A small hydrophobic patch ringed by charged and polar groups asks two things of a binder: to cover the exposed carbon closely, and to leave the polar neighbours with either a partner or access to water. This was the problem posed to a nanobody by a site on a thioesterase family protein from Bacteroidota. All structures and outcomes described here came from computer prediction rather than measurement, and real binding may differ.

Target sequence: MQRNRIQFTKPFQFEMQIPVRISDINYGGHVGNDSILSILHECRLNWLKQWNYTEMNAAGVGLIMADSAIQYRAEAFHGDILRAQLYVDEIGPMMFNIFYKLSAMRDAQPIDIVYARTCMVCFDYQQRTKTEIPVQLLEKLTK

Starting nanobody: DVQLQASGGGSVQAGGSLRLSCVASQNKTTLKLVGWYRQVPGSQRERVALIFKDIYLYAGSVEGRFTISRDNAKNSIYLQMNNLKPEDSAVYYCRALNDDDYWGQGTQVTVSS

Folding the sequences together gives this model.
Amino acid sequence: MQRNRIQFTKPFQFEMQIPVRISDINYGGHVGNDSILSILHECRLNWLKQWNYTEMNAAGVGLIMADSAIQYRAEAFHGDILRAQLYVDEIGPMMFNIFYKLSAMRDAQPIDIVYARTCMVCFDYQQRTKTEIPVQLLEKLTK
Amino acid sequence: DVQLQASGGGSVQAGGSLRLSCVASQNKTTLKLVGWYRQVPGSQRERVALIFKDIYLYAGSVEGRFTISRDNAKNSIYLQMNNLKPEDSAVYYCRALNDDDYWGQGTQVTVSS
């Protein structure tokens, strides 16, 4: 069976460059699968930082990653500088999805490394429950 | 200033339908966020449905049964409530937000089993 493919349907809202660190490299000499999640996390944190938000406090709520989907397009290596791009879509009353693309320049050509999606859930840490997206957060998600 | 006038509440048996309306007094103001909330005596007001830009959000308890809509030309907000249950009984308040936060006076919905 062919895998479901992540497709990008909206312009990216945020981007940054993330150099591949030696700690990202697995024994096989390329960026490991677990390191991809950490790289996506770095991108997401810097995106939130634009508004002085953290995952513990984004407009008064926490953000928890409920699930992820990652499609590996090509390997990345130490020395690569990854262009990390994201946008928000599929917004529900207590959650939203973030779509990511990681790419690098290889032989003067852009090459896609990873397509990804993370589901982020608004969370009230004091009550330890899911909670509704605050209006202030919704304003930022839809810029 | 915007004043919101809610109407359309009433009594209905379980399984029935009601349509709530909310008219804003100021026709020239574009409402950025509009919604419906409900409150049972002794409880906090809870969000039922919300329109923000082109995004429609519903509380899980009403999804698939309630539909929020707006008519910007009439500065009106609607809540179509289908397959009503006794737990939907509450005072329903419309809300509008632009630079300020406006609330309607409420309209009572009572659903008998």
């Amino acid at each position: 069976m062919q895998r479901n493919r992540i497709q990008f349907t909206k312009p990216f809202q945020f981007e940054m460059q993330i150099p591949v660190r030696i700690s990202d490299i697995n024994y096989g000499g390329h960026v490991g699968n677990d390191s991809i999640l950490s790289i996506l996390h770095e991108c997401r944190l810097n995106w939130l930082k634009q508004w002085n938000y953290t995952e513990m406090n984004a407009a008064g709520v926490g953000l928890i990653m409920a699930d992820s989907a990652i499609q590996y397009r090509a390997e990345a290596f130490h020395g690569d500088i990854l262009r990390a791009q994201l946008y928000v879509d599929e917004i529900g009353p207590m959650m939203f999805n973030i779509f990511y693309k990681l790419s690098a320049m290889r032989d003067a050509q852009p090459i896609d490394i990873v397509y990804a999606r993370t589901c982020m859930v608004c969370f009230d840490y004091q009550q330890r429950t899911k909670t509704e997206i605050p209006v202030q957060l919704l304003e930022k998600l839809t810029k | 200033d915007v004043q919101l006038q809610a109407s359309g509440g009433g009594s209905v048996q379980a399984g029935g339908s009601l349509r709530l309306s909310c008219v804003a007094s100021q026709n020239k103001t574009t409402l950025k966020l509009v919604g419906w909330y409900r409150q049972v005596p002794g409880s906090q007001r809870e969000r039922v449905a919300l329109i923000f830009k082109d995004i429609y959000l519903y509380a899980g308890s009403v999804e698939g049964r309630f539909t929020i809509s707006r008519d910007n030309a009439k500065n009106s907000i609607y809540l179509q409530m289908n397959n009503l249950k006794p737990e939907d009984s509450a005072v329903y308040y419309c809300r509008a937000l632009n630079d300020d936060d406006y609330w309607g006076q409420g309209t009572q919905v009572t659903v008998s089993s």

Residues are numbered sequentially along each chain, not by an antibody scheme. A target helix presented the hydrophobic Val135 and Leu138 beside Gln136, Glu139 and Thr142, with a loop of Ile91, Gly92 and Pro93 nearby. The nanobody met this surface mainly through its CDR1 and CDR2 loops. Its Lys32 formed a salt bridge with target Glu139, while its framework Arg47 paired with target Glu132 and hydrogen-bonded to the backbone of Ile133.

Each mutant was compared with the parent sequence, meaning the best design up to that point. All swaps were in the nanobody.

## Mutant 1: three swaps in CDR2

The first mutant carried Leu50→Val + Lys53→Thr + Ile55→Thr. Leu50 had grazed target Leu138, Lys53 had hydrogen-bonded to target Thr142, including its backbone, and Ile55 had rested against that same threonine.

The combination was predicted to be very harmful, and the parent sequence was kept. The mutant could not be placed reliably on the target. Shortening three side chains may have removed too much contact, though no single swap could be blamed.

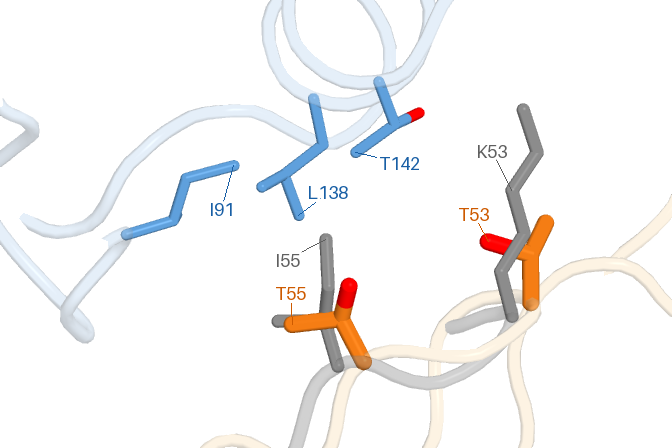
Ile55→Thr and Lys53→Thr are shown near target Ile91, Leu138 and Thr142, with old side chains in gray, new ones in orange and target residues in blue. The close-ups each come from a single predicted structure, whose polar contacts are dashed; a bond that most other predictions lack is treated as absent in the text.

## Mutant 2: rearranging the aromatics

Next came Leu33→Trp + Phe52→Val + Tyr58→Asp. In CDR1, Leu33 had touched target Val135. In CDR2, Phe52 had lain across target Leu138, Glu139 and Thr142, and Tyr58 had brushed target Pro93.

This set was predicted to be severely harmful and was dropped. No dependable binding position emerged. A bulky tryptophan may have crowded the helix, but the other swaps could also have contributed.

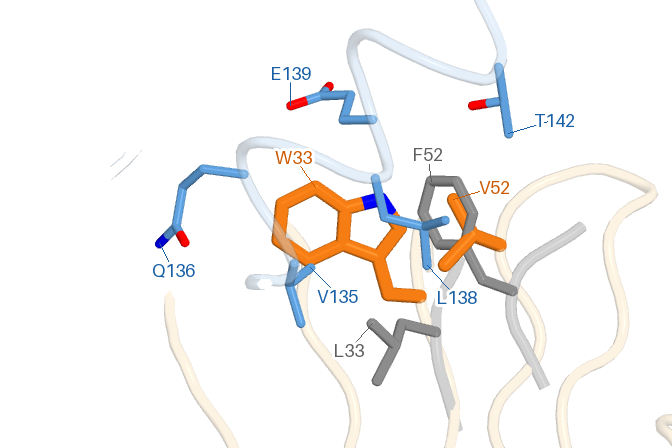
Phe52→Val and Leu33→Trp are shown with target Val135, Gln136, Leu138, Glu139 and Thr142.

## Mutant 3: an isomer at position 50

Leu50→Ile moved the branch point of a side chain that had only grazed target Leu138.

The swap was predicted to be helpful, and the mutant became the parent sequence. Ile50 still met Leu138 only lightly, while nanobody Ile55 lost contact with target Thr142 and nanobody Leu57 with target Ile91. The contacts did not explain the gain.

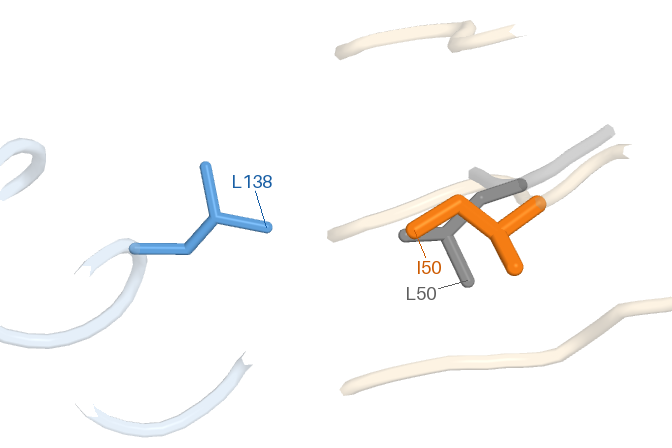
Leu50→Ile is shown beside target Leu138.

## Mutant 4: relocating a positive charge

In Leu33→Lys + Lys53→Asn + Tyr58→Ile, the outgoing leucine had leaned on target Val135, the lysine had hydrogen-bonded to target Thr142, and the tyrosine had skimmed target Pro93.

Predicted to be very harmful, these swaps were discarded. The modelled complex was too uncertain to read. Placing a charge against a valine is generally costly, so Lys33 was a plausible cause, although it was never tested alone.

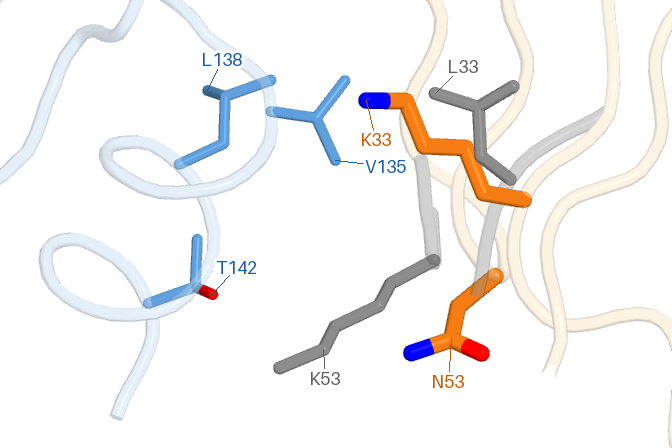
Leu33→Lys and Lys53→Asn are shown near target Val135, Leu138 and Thr142, with the mutant laid onto the pose of the parent sequence.

## Mutant 5: an isomer at position 33

Leu33→Ile reshaped the CDR1 residue that sat against target Val135.

This swap was predicted to be harmful, so the parent sequence stood. Ile33 kept the Val135 contact, but nanobody Lys53 lost its hydrogen bond to target Thr142. Isoleucine branches closer to the backbone than leucine and, among these neighbours, may have shifted the fit along the helix.

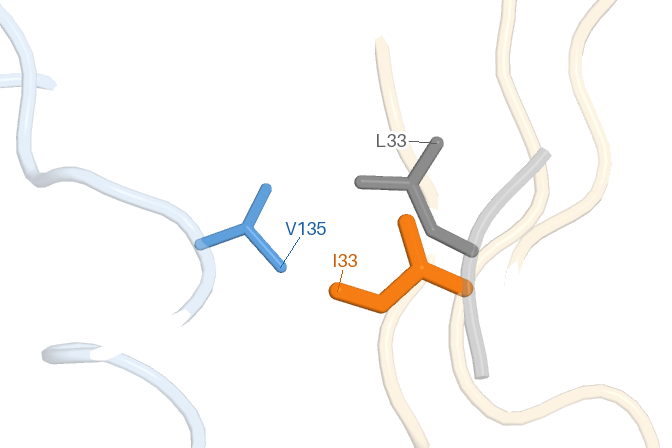
Leu33→Ile is shown beside target Val135.

## Mutant 6: alanine at position 52

Phe52→Ala removed a CDR2 ring that, in this parent sequence, spanned target Val135, Leu138, Glu139 and Thr142.

The change was predicted to be harmless, with no clear gain, and was not adopted. Ala52 still touched Leu138 and Thr142. Nanobody Lys53 lost its hydrogen bond, but Leu33 reached target Leu138, and Arg95 and Leu97 of CDR3 settled against target Val135. Closer packing elsewhere apparently made up for the missing ring.

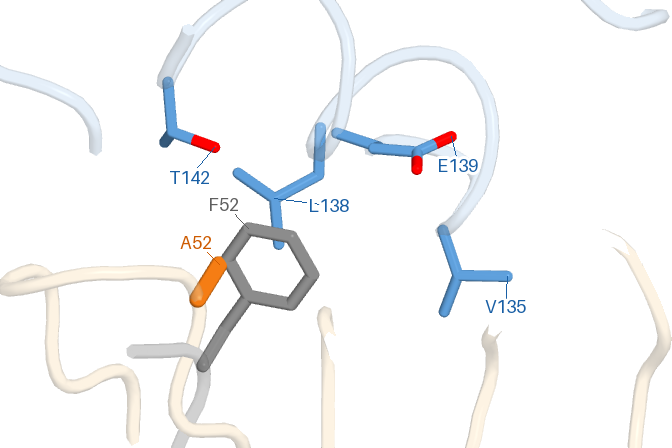
Phe52→Ala is shown with target Val135, Leu138, Glu139 and Thr142.

## Mutant 7: a leucine in each loop

Leu33→Met + Leu57→Val + Leu97→Trp altered all three binding loops. Leu33 had contacted target Val135, Leu57 had covered target Gly92, Pro93 and Leu138, and Leu97 had just reached Val135.

Together they were predicted to be highly harmful and went no further. Without a trustworthy pose, lost reach at position 57 could not be told apart from a poor fit at 33 or 97.

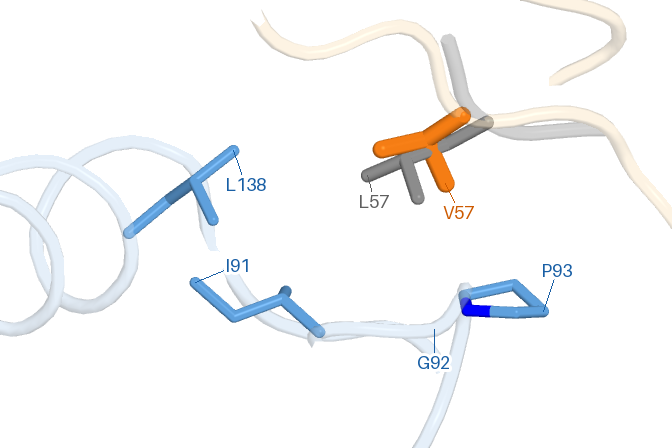
Leu57→Val is shown near target Ile91, Gly92, Pro93 and Leu138.

## Mutant 8: revisiting three positions

Leu33→Ile + Ile50→Leu + Phe52→Ala joined two earlier swaps with a return to the original residue at 50. Leu33 had touched target Val135, Ile50 had grazed target Leu138, and Phe52 had covered both along with Glu139 and Thr142.

The trio was predicted to be helpful and gave the new parent sequence. Ile33 now spanned target Val135, Leu138 and Glu139, Ala52 touched Leu138, and Leu50 lightly met Val135 and Leu138. Nanobody Lys32 added packing against Glu139, as did Arg95 and Leu97 against Val135, while Lys53 lost its hydrogen bond to Thr142.

Neither Ile33 nor Ala52 had helped alone. Removing the ring may have let the isoleucine take over its place on the helix, although the accompanying change at 50 left the credit uncertain.

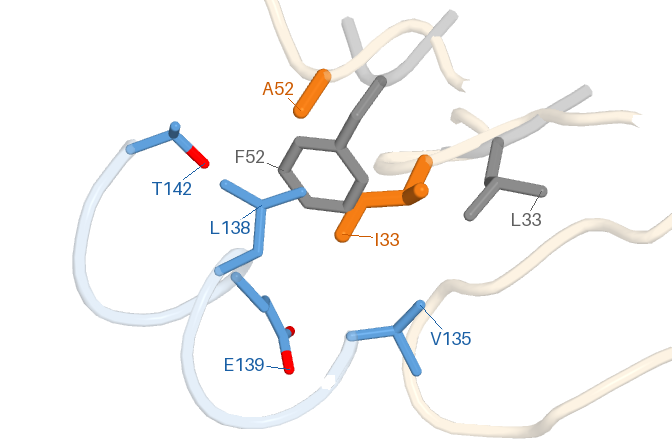
Phe52→Ala and Leu33→Ile are shown with target Val135, Leu138, Glu139 and Thr142.

## Mutant 9: two isoleucines

Before Leu57→Ile + Arg95→Ile, the leucine had lain against target Gly92, Pro93 and Leu138, and the arginine against target Val135.

The pair was predicted to be harmful and was set aside. Ile57 no longer touched Gly92, and Ile95 made no consistent contact with the target. Nanobody Leu97 gained contact with target Glu139, and nanobody Asp101 hydrogen-bonded to target Gln136, but these additions seemingly did not repay the lost packing.

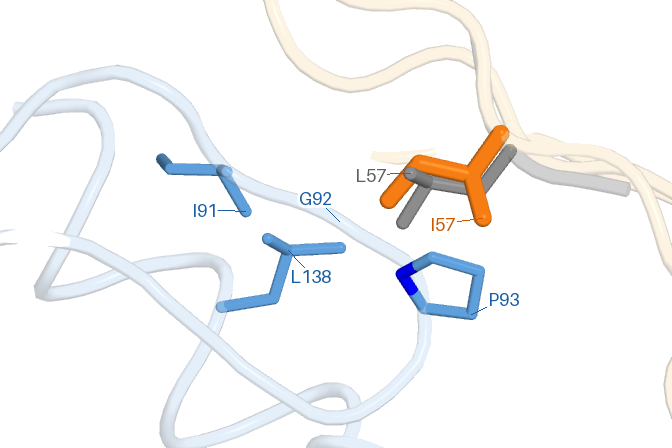
Leu57→Ile is shown near target Ile91, Gly92, Pro93 and Leu138.

## Mutant 10: two rings and an acid

Leu50→Trp + Lys53→Asp + Leu57→Tyr remodelled CDR2. Leu50 had skimmed target Val135 and Leu138, Lys53 had rested on target Thr142, and Leu57 had bridged target Gly92, Pro93 and Leu138.

The effect was predicted to be very harmful, leaving the parent sequence unchanged. No reliable complex was obtained. The rings may have been too large, or the aspartate unwelcome near a site that already carried glutamates.

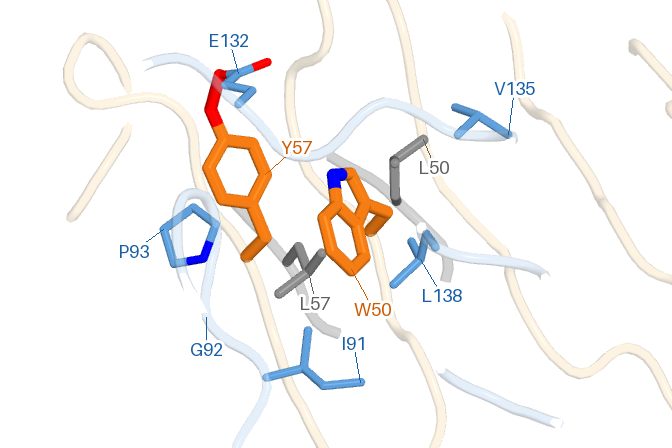
Leu57→Tyr and Leu50→Trp are shown with target Ile91, Gly92, Pro93, Glu132, Val135 and Leu138.

## Mutant 11: replacing two charges

Lys32→Leu + Arg95→Tyr exchanged two basic residues for neutral ones. Lys32 had both lain against target Glu139 and formed a salt bridge with it, while Arg95 had touched target Val135.

These swaps were predicted to be harmless but offered no advantage, and were not kept. Leu32 still contacted Glu139, without the salt bridge, and Tyr95 still contacted Val135. Packing may therefore have mattered more than charge at these positions.

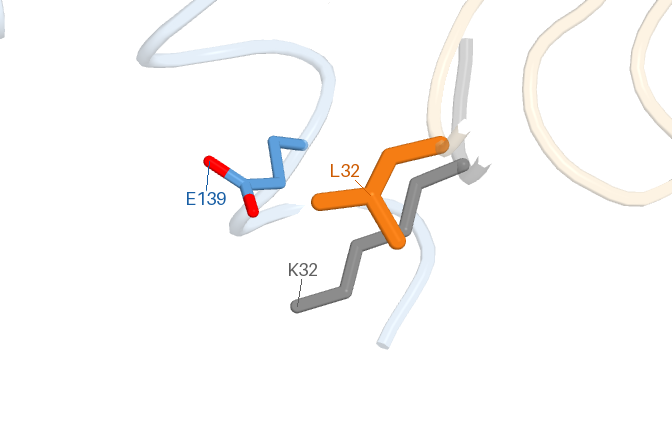
Lys32→Leu is shown beside target Glu139.

## Mutant 12: histidine at position 52

Ala52→His put a polar ring where a methyl group had touched target Leu138.

The swap was predicted to be harmful, and alanine stayed. His52 contacted Leu138 and hydrogen-bonded to target Thr142 while lying against it, and nanobody Lys53 bonded to that threonine's backbone. However, nanobody Ile33 lost contact with Leu138 and Glu139, and Lys32 lost its packing against Glu139. As in mutant 5, a ring at 52 seemed to keep Ile33 from spreading over the helix, a cost that new hydrogen bonds did not offset.

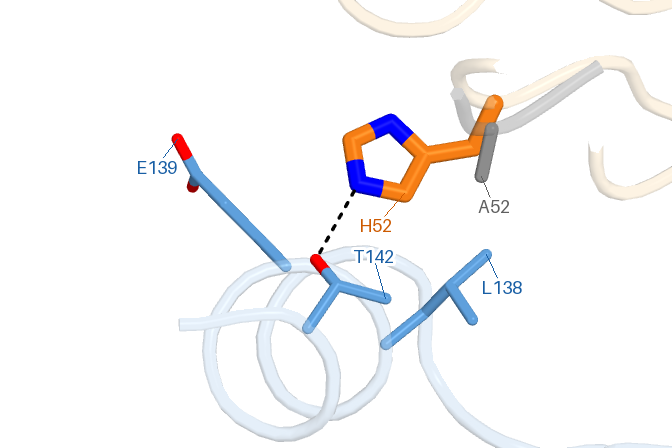
Ala52→His is shown with target Leu138, Glu139 and Thr142.

## Mutant 13: tyrosine at position 98

Asn98→Tyr enlarged a CDR3 residue that had only brushed target Glu139.

Predicted to be harmless, it left the design about level with the parent sequence and was not carried forward. Tyr98 found no lasting contact with the target, which probably explained the lack of effect.

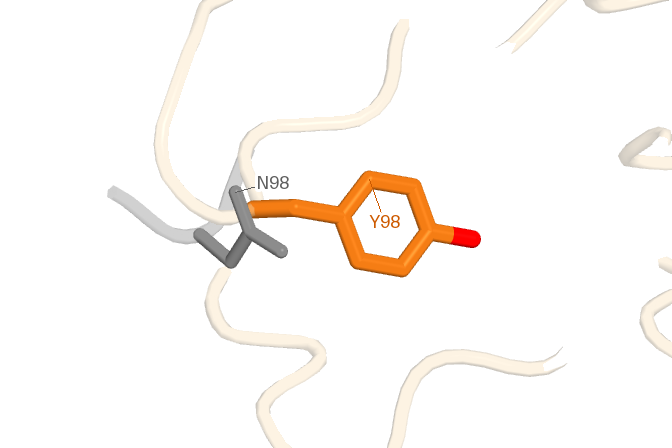
Asn98→Tyr is shown with no target residue close enough to be drawn.

## Mutant 14: positions 56 and 97

In Tyr56→Arg + Leu97→Tyr, the old CDR2 tyrosine had made no consistent target contact, whereas the CDR3 leucine had touched target Val135.

The pair was predicted to be helpful, making this mutant the parent sequence. Tyr97 stretched across target Val135, Gln136 and Glu139, and nanobody Ala52 gained contact with target Thr142. Arg56 remained without a steady partner on the target. Tyrosine's flat ring and polar tip suit a boundary between hydrophobic and polar surface, so it was the likelier contributor, but neither swap was tested alone.

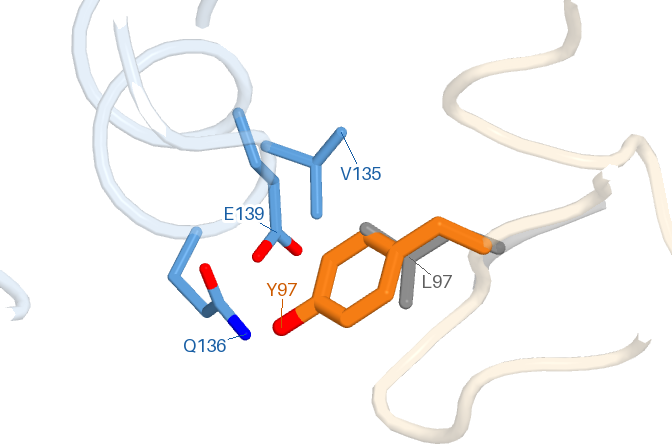
Leu97→Tyr is shown with target Val135, Gln136 and Glu139.

## Mutant 15: phenylalanine at position 50

Leu50→Phe added bulk where leucine had lightly met target Val135 and Leu138.

This single swap was predicted to be severely harmful and was rejected. Phe50 pressed against Val135 and no longer touched Leu138, which hardly accounted for so large a setback. The position may have had room for leucine or isoleucine but not for a rigid ring.

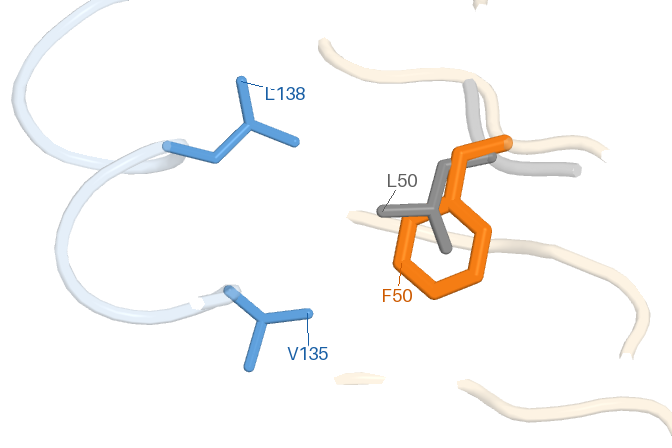
Leu50→Phe is shown beside target Val135 and Leu138.

## The resulting design

The best design overall was mutant 14, which differed from the start by Leu33→Ile + Phe52→Ala + Tyr56→Arg + Leu97→Tyr. It was predicted to be far better than the starting nanobody, with a confidently modelled interface.

Final nanobody: DVQLQASGGGSVQAGGSLRLSCVASQNKTTLKIVGWYRQVPGSQRERVALIAKDIRLYAGSVEGRFTISRDNAKNSIYLQMNNLKPEDSAVYYCRAYNDDDYWGQGTQVTVSS

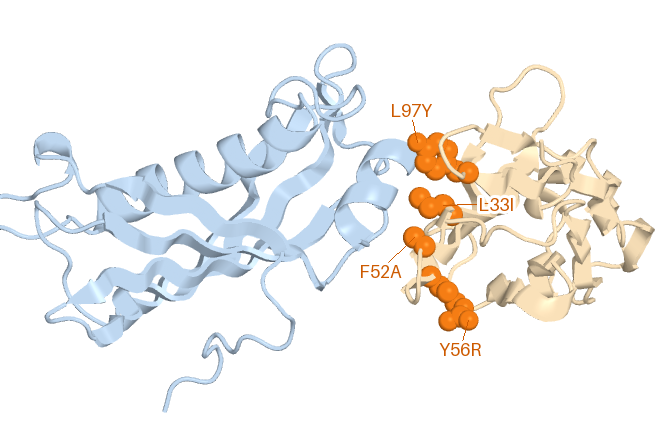
The whole final complex is shown with the target in pale blue, the nanobody in pale orange and the side chains that differ from the start as orange spheres.

## What this target wanted

The predictions favored close coverage of the target helix around Val135, Leu138 and Glu139. On the nanobody, that meant a branched aliphatic Ile33 paired with a small Ala52, and probably an aromatic Tyr97 at the polar edge. Lys32 and Arg95 added contact, but their charges appeared dispensable when the replacements still touched the helix.

Around this centre, nanobody Lys53 rested on target Thr142, while the aliphatic Ile55 and Leu57 met the target loop at Ile91 and Gly92. Framework Arg47 kept its salt bridge to target Glu132, though it was never varied.

The predictions favored leucine or isoleucine at nanobody position 50, and disfavored a ring there or at 52 alongside Ile33. Every mutant that replaced Lys53 or Leu57 fared worse, as did those with tryptophan, lysine or methionine at 33, although each carried other swaps too. Extra hydrogen bonds were not favored when they came at the expense of packing.